A helical minibinder against a restriction-modification specificity protein

The starting design was a 65-residue pair of helices set against a type I restriction modification DNA specificity domain-containing protein from Actinomycetes. Every structure and binding outcome here was computed, and none was measured.

Target: MPRGGGQRLKLGDPNYFSIRLGKRVLDKDLAPSGSVPVYSANVTEPFGYLDKTLFEDFSMPSVLWGIDGDWMVNYLPADIPFYPTDHCGVLRSNSDLVNPRYLAHVLEVAGSQARFSRTYRASTDRIAGLTIQIPPANEQNKAIAQVIELEKQISELENHLEELSTKRSKIIQEFLG

Starting binder: LFYRLRKLIRKYKKIFEELLDAADDKNDEELKKKIKEIREFFDKALEKADKKVQEFYKDFKKYVE

Computed backbone of the complex, before any changes:
């Protein structure tokens, strides 16, 4: 058996996954800050903020993907409210069989393989048709640990560049001012 | 993961372009040299991170096939 040989599941199988689409938000209702972040096609950062939610239950993690634009996936931990627009899809696991962090990363790879892009939208129907492998829990955890290590390395570089950016602003101010 | 790394690369390029432009405006060759040395360090670090991310995704494809 291949190492990735666990169960093979379709993301559209309601026994294992939940797929939902967000709802359109009027520009006049968005604020630059607030209690509920709104996510649109760029699921990596808030599009704006609201004082209300679309969903009632946030006790589980959510995997967000952008319906259009560059292919993007984001993982949101449990107990964090959010509001997806109609350009943001929401994928959740209904079972302990699938670690939600593993799900986020396998979705990111699956969407790349499907070539979702600015010219090939990641509709809920297309997401529902994707098949993934669900390996044993220890193999899922190993993959997650690799991602966490990579994210830590990227975070260290981001922090260093932010420090440099702060110093740059002071240096430029002295030269120009 | 891929998107986050691309954002980091874009931010890095923008910061160093601005620093080099400022040094050019002041004709400060010593500062330009220092900025280029720091940029070389980040070039190497980002290339290393990019290779690791590519290797991870290459291995991870087995879970979607």
């Amino acid at each position: 058996m291949p190492r990735g040989g666990g169960q093979r599941l379709k993301l559209g199988d309601p026994n294992y996954f939940s797929i939902r689409l967000g709802k359109r938000v009027l520009d006049k209702d968005l604020a630059p800050s607030g209690s509920v972040p709104v996510y649109s096609a760029n699921v990596t950062e808030p599009f704006g903020y609201l004082d209300k939610t679309l969903f009632e239950d946030f006790s589980m993690p959510s995997v967000l993907w952008g319906i259009d634009g560059d292919w993007m996936v984001n993982y949101l931990p449990a107990d964090i409210p959010f509001y997806p627009t109609d350009h943001c899809g929401v994928l959740r696991s209904n079972s302990d069989l699938v670690n939600p962090r593993y799900l986020a990363h396998v979705l990111e790879v699956a969407g790349s393989q499907a070539r979702f892009s600015r010219t090939y939208r990641a509709s809920t129907d297309r997401i529902a048709g994707l098949t993934i492998q669900i390996p044993p829990a220890n193999e899922q955890n190993k993959a997650i640990a690799q991602v966490i290590e990579l994210e830590k390395q990227i975070s260290e570089l981001e922090n260093h560049l932010e420090e440099l950016s702060t110093k740059r602003s002071k240096i430029i101010q002295e030269f120009l001012g | 993961l891929f998107y986050r790394l691309r954002k980091l690369i874009r931010k890095y390029k923008k910061i160093f372009e601005e620093l080099l432009d400022a040094a050019d405006d002041k004709n400060d060759e010593e500062l330009k040299k220092k900025i280029k040395e720091i940029r070389e360090f980040f070039d190497k670090a980002l290339e290393k991170a990019d290779k690791k991310v590519q290797e991870f995704y290459k291995d991870f494809k087995k879970y979607v096939e």

Both binder helices lay along the target's long final helix, between Gln146 and Phe175. The binder's tail reached a neighbouring helix around the target's Val109 and a strand at Gln133. Each step below was judged against the incumbent, the best design up to that point. Mutations always refer to the binder, and the residues they touch belong to the target.

The first step combined L5F and I15E in the binder's first helix. The leucine had grazed Ile154, and the isoleucine had rested on Leu164 and Ser165. Predicted binding improved on the start, and both mutations were kept. The phenylalanine packed on Ile154, while the glutamate met Leu161 and formed a salt bridge with Arg168. Either fuller hydrophobic contact or charge pairing could have helped.

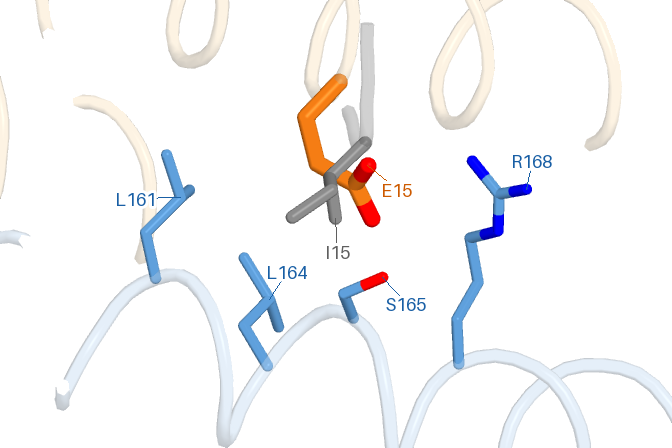
I15E is shown with the target's Leu161, Leu164, Ser165 and Arg168, with the old side chain gray, the new one orange and target residues blue. Dashes in these pictures mark polar contacts in a single prediction; a bond that most other predictions lack is treated as absent in the text.

Next came L19Q, at a first-helix leucine that lay against Leu164 and Arg168. Were the binder to take it on, the predicted result would be a loss of binding, so it was dropped. The glutamine touched Arg168 and Ile172 but left Leu164, suggesting that a polar amide covered this hydrophobic spot less well.

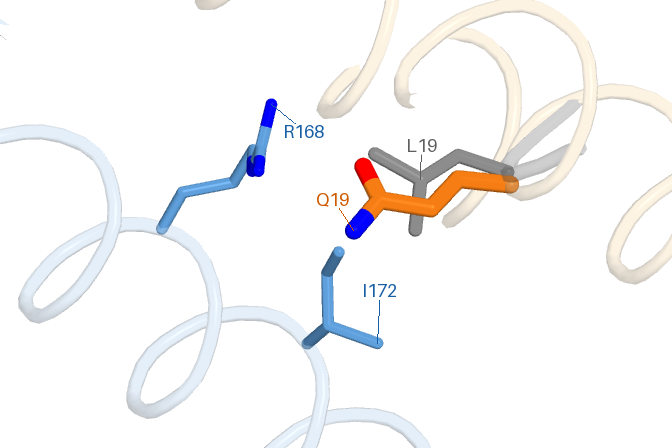
L19Q is shown near the target's Arg168 and Ile172, with the old binder laid onto the new pose.

F2Y and Y63Q altered both ends of the binder. The phenylalanine had packed on Glu108 and Val109. The tyrosine had contacted Tyr102, Gln133 and Pro135, with a backbone hydrogen bond to Gln133. Modelled engagement fell below the incumbent's, and neither was kept. The new tyrosine only brushed Glu108, and the glutamine held just a hydrogen bond to Tyr102. Lost packing at either end may have been responsible.

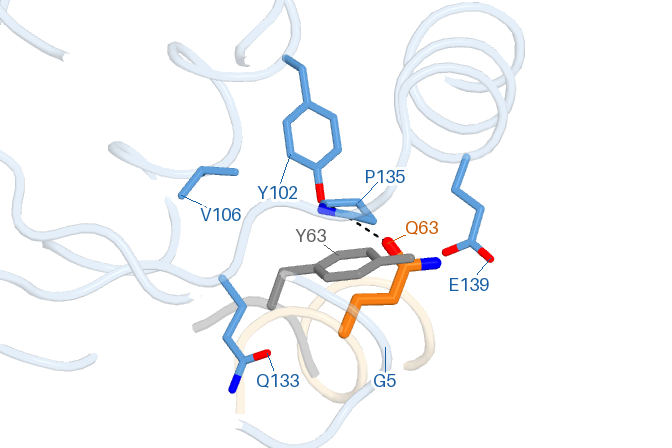
Y63Q is shown among the target's Tyr102, Gln133, Pro135 and Glu139.

In the second helix, A49I replaced an alanine that scarcely reached Leu157. Introducing it raised predicted affinity, and it joined the incumbent. The isoleucine packed on Gln153, Ile154 and Leu157, so the larger hydrophobic side chain probably filled space left empty between the helices.

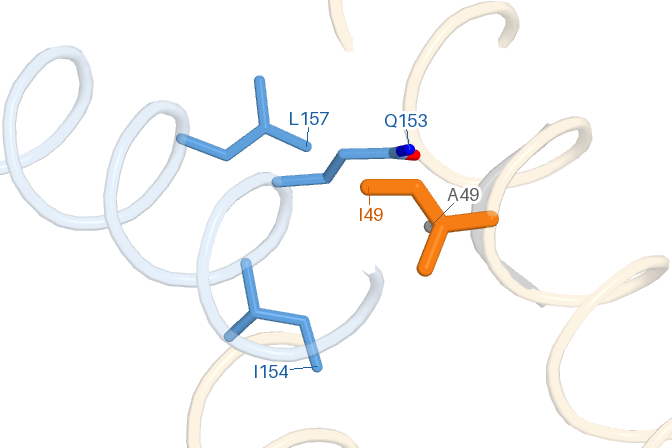
A49I is shown against the target's Gln153, Ile154 and Leu157.

The following step paired R4G with L19Q. The arginine had packed on Ile154 and bridged to Glu158, while the leucine still covered Leu164 and Arg168. Computed binding weakened, and the incumbent stood. The glycine made no lasting contact, and the glutamine again left Leu164. Because L19Q had been unfavorable alone, the cost of losing the salt bridge remained uncertain.

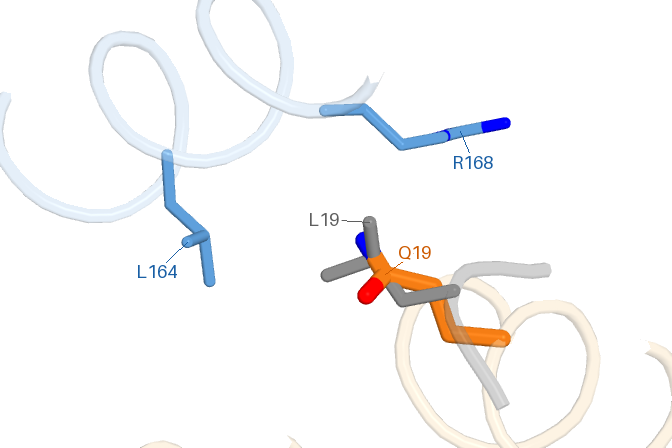
L19Q is shown beside the target's Leu164 and Arg168.

Y3D and K52V changed a tyrosine that lay on Thr44 and Met72, with its backbone bonded to Glu108, and a lysine resting on Leu150. With both, a large loss of binding was predicted, and they were discarded. The valine still touched Leu150, but the aspartate retained only Met72. Exchanging a broad ring for a short acid near Asp70 and Glu108 was a plausible cause, though it was not tested alone.

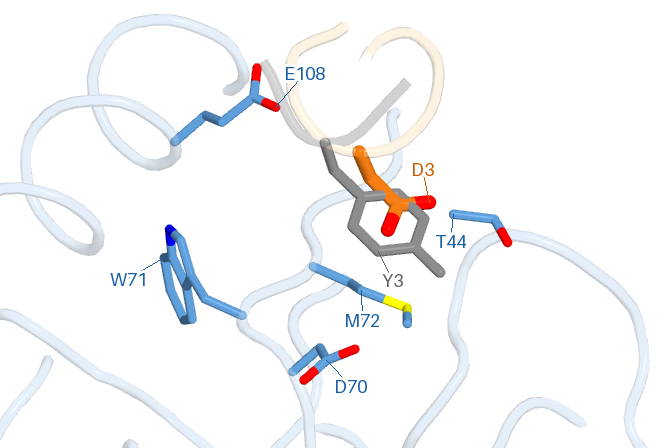
Y3D is shown with the target's Thr44, Asp70, Met72 and Glu108.

K52G and F56Q, both in the second helix, replaced that same lysine on Leu150 and a phenylalanine on Ala143, Gln146 and Val147. Modelled engagement improved, and both were carried forward. The glycine made little contact, while the glutamine hydrogen-bonded to Gln146 and packed on Val147 and Leu150. An amide may have suited this partly polar patch, but the two contributions could not be separated.

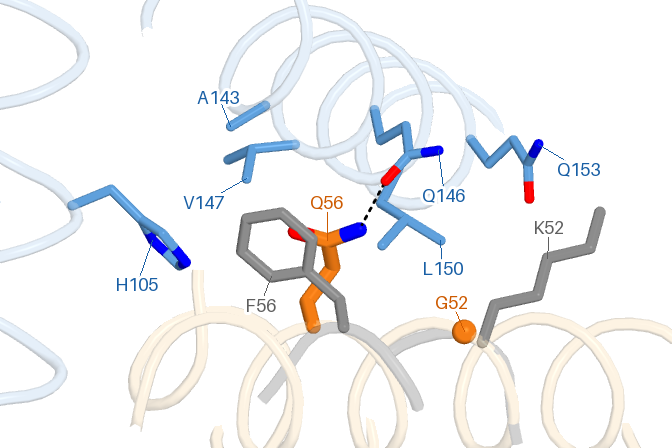
F56Q and K52G are shown near the target's Gln146, Val147, Leu150 and Gln153.

E65N changed the terminal glutamate, which touched Thr131 and formed a salt bridge with Arg8. Introducing it left predicted affinity about the same, and the incumbent was retained. The asparagine hardly reached Arg8, implying that this ion pair at the end of the chain contributed little.

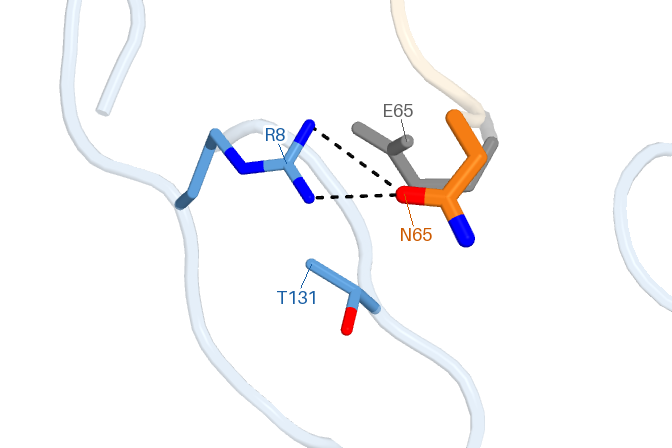
E65N is shown with the target's Arg8 and Thr131.

E65N then returned alongside Y12V, at a first-helix tyrosine that only skimmed Leu161. Computed binding improved, and the pair was adopted. The valine packed on Leu161, and the asparagine made a backbone hydrogen bond with Thr131. Since E65N alone had been neutral, the gain likely came from a compact hydrophobic residue fitting Leu161 better, or from the combination.

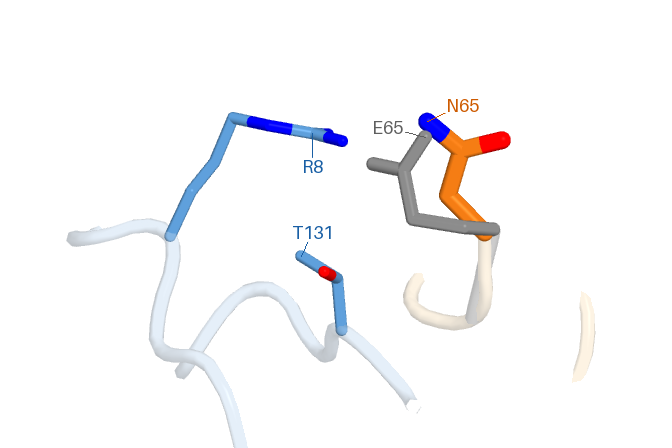
E65N is shown beside the target's Arg8 and Thr131.

F5A shortened the phenylalanine that lay on Ile154. The expected result was a loss of binding, and the ring stayed. Alanine barely reached Ile154, much like the original leucine, suggesting that this position needed bulk to meet the target.

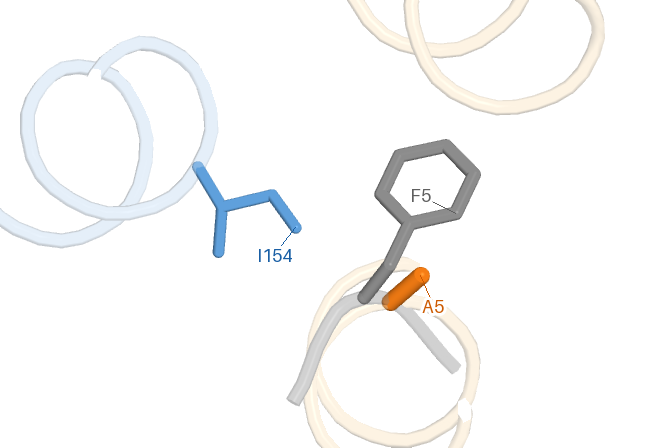
F5A is shown opposite the target's Ile154.

E18K and Q56R replaced a first-helix glutamate paired with Arg168 and the glutamine that bonded to Gln146 and touched Leu150. Modelled engagement was comparable to the incumbent's, and neither was adopted. The arginine reproduced the glutamine's contacts, while the lysine put a like charge near Arg168. The lost salt bridge was apparently dispensable, unless the two effects cancelled.

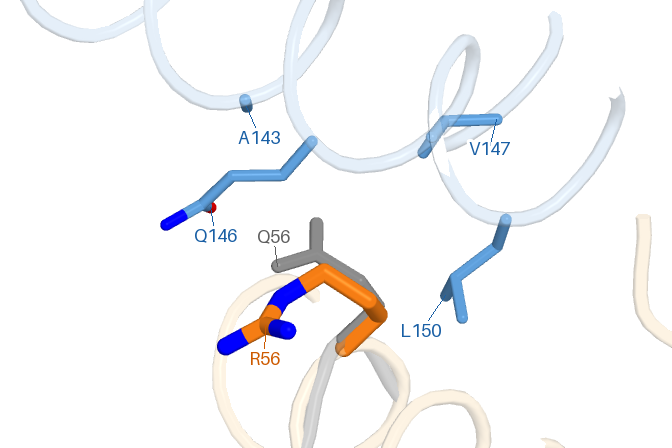
Q56R is shown with the target's Ala143, Gln146, Val147 and Leu150.

L1K and L19D put charges in place of two leucines. The first had packed on Val147 and Leu150, with a backbone bond to Glu108, and the other on Leu164 and Arg168. Introducing them lowered predicted affinity greatly, and both were rejected. The lysine only grazed Glu151, and the binder's neighbouring Phe2 lost Glu108 and Val109. The aspartate bridged to Arg168 and touched Ile172 but left Leu164. Uncovering hydrophobic surface at either site probably outweighed the new ion pair.

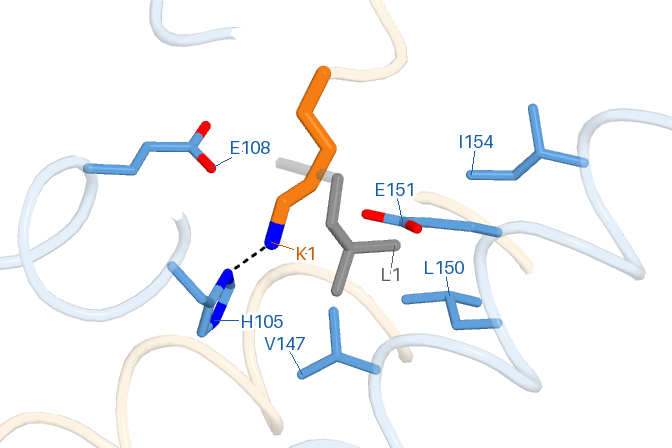
L1K is shown among the target's Glu108, Val147, Leu150 and Glu151.

F2Q and V64A altered the phenylalanine on Glu108 and Val109 and the tail valine on Val109, Ala110 and Gln113. Computed binding weakened, leaving the incumbent in place. The glutamine kept only a backbone bond to Glu108, and the alanine no longer reached Gln113. Both thinned the packing around Val109, so either may have contributed.

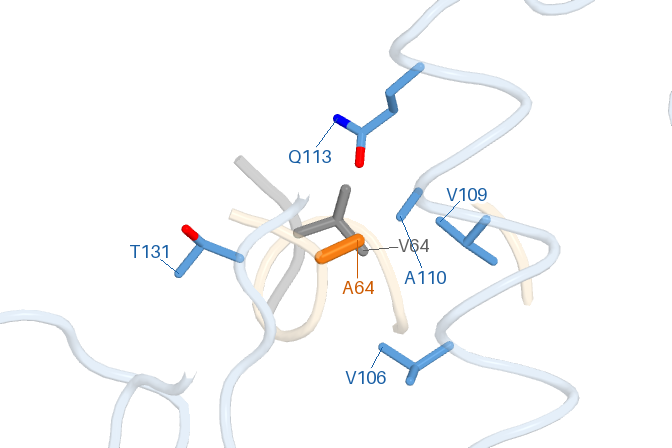
V64A is shown with the target's Val109, Ala110 and Gln113.

E15D and I49V each removed one carbon. The glutamate had touched Leu161 and Ser165 and bridged to Arg168, and the isoleucine had packed on Gln153 and Ile154. With both, essentially no change in binding was predicted, and neither was kept. The aspartate retained only Leu161 and the valine only Ile154. Valine perhaps filled enough of the space, and the salt bridge seemed unimportant.

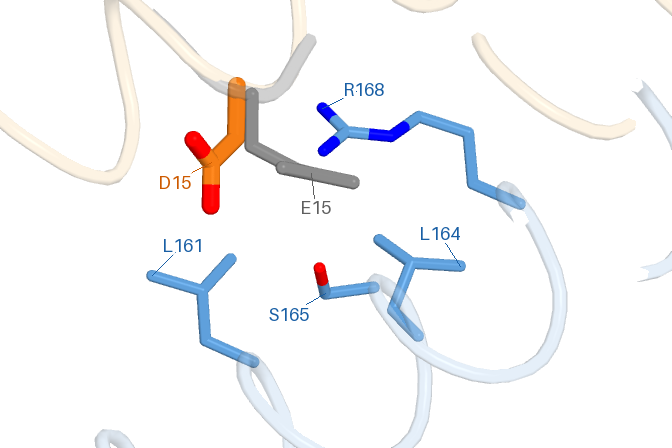
E15D is shown near the target's Leu161, Ser165 and Arg168.

E15L and E18D changed both glutamates that paired with Arg168. Modelled engagement remained comparable, and the incumbent held. The leucine spread over Leu161, Leu164, Ser165 and Arg168, while the aspartate preserved one salt bridge. Packing may have substituted for charge, although the tolerance of aspartate at position 15 also suggested an undemanding site.

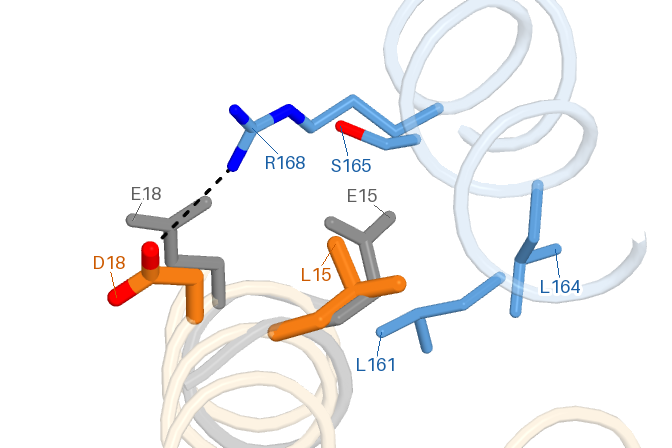
E15L and E18D are shown with the target's Leu161, Leu164, Ser165 and Arg168.

The best design overall carried L5F, Y12V, I15E, A49I, K52G, F56Q and E65N. Its predicted binding was far better than the start's, and its interface was modelled with confidence.

Final binder: LFYRFRKLIRKVKKEFEELLDAADDKNDEELKKKIKEIREFFDKALEKIDKGVQEQYKDFKKYVN

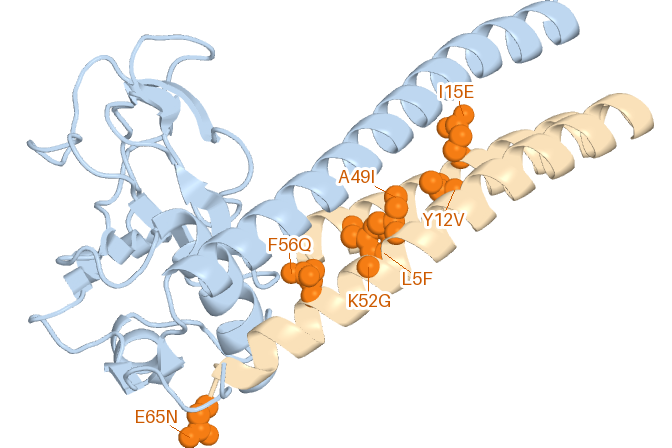
The final complex is shown with the target pale blue, the binder pale orange and the side chains that differ from the start as orange spheres.

The predictions favored hydrophobic cover along the target's long helix. On the binder, that meant a bulky residue at position 5 against Ile154, a branched one at 49 beside it and leucine at 19 on Leu164, each supported by a single mutation. Combined mutations pointed less firmly to valine at 12, nonpolar residues at 1 and 64, phenylalanine at 2 and tyrosine at 3 and 63. The binder's Phe42 and Phe60 also made broad contacts but were never varied.

Position 56 accommodated a long polar side chain bonding to the target's Gln146, and position 52 tolerated glycine. Individual salt bridges to the target's Arg168 and Arg8 appeared to count for little. The predictions chiefly disfavored cutting the binder's hydrophobic anchors down to alanine or making them polar or charged, even when a new hydrogen bond or ion pair formed.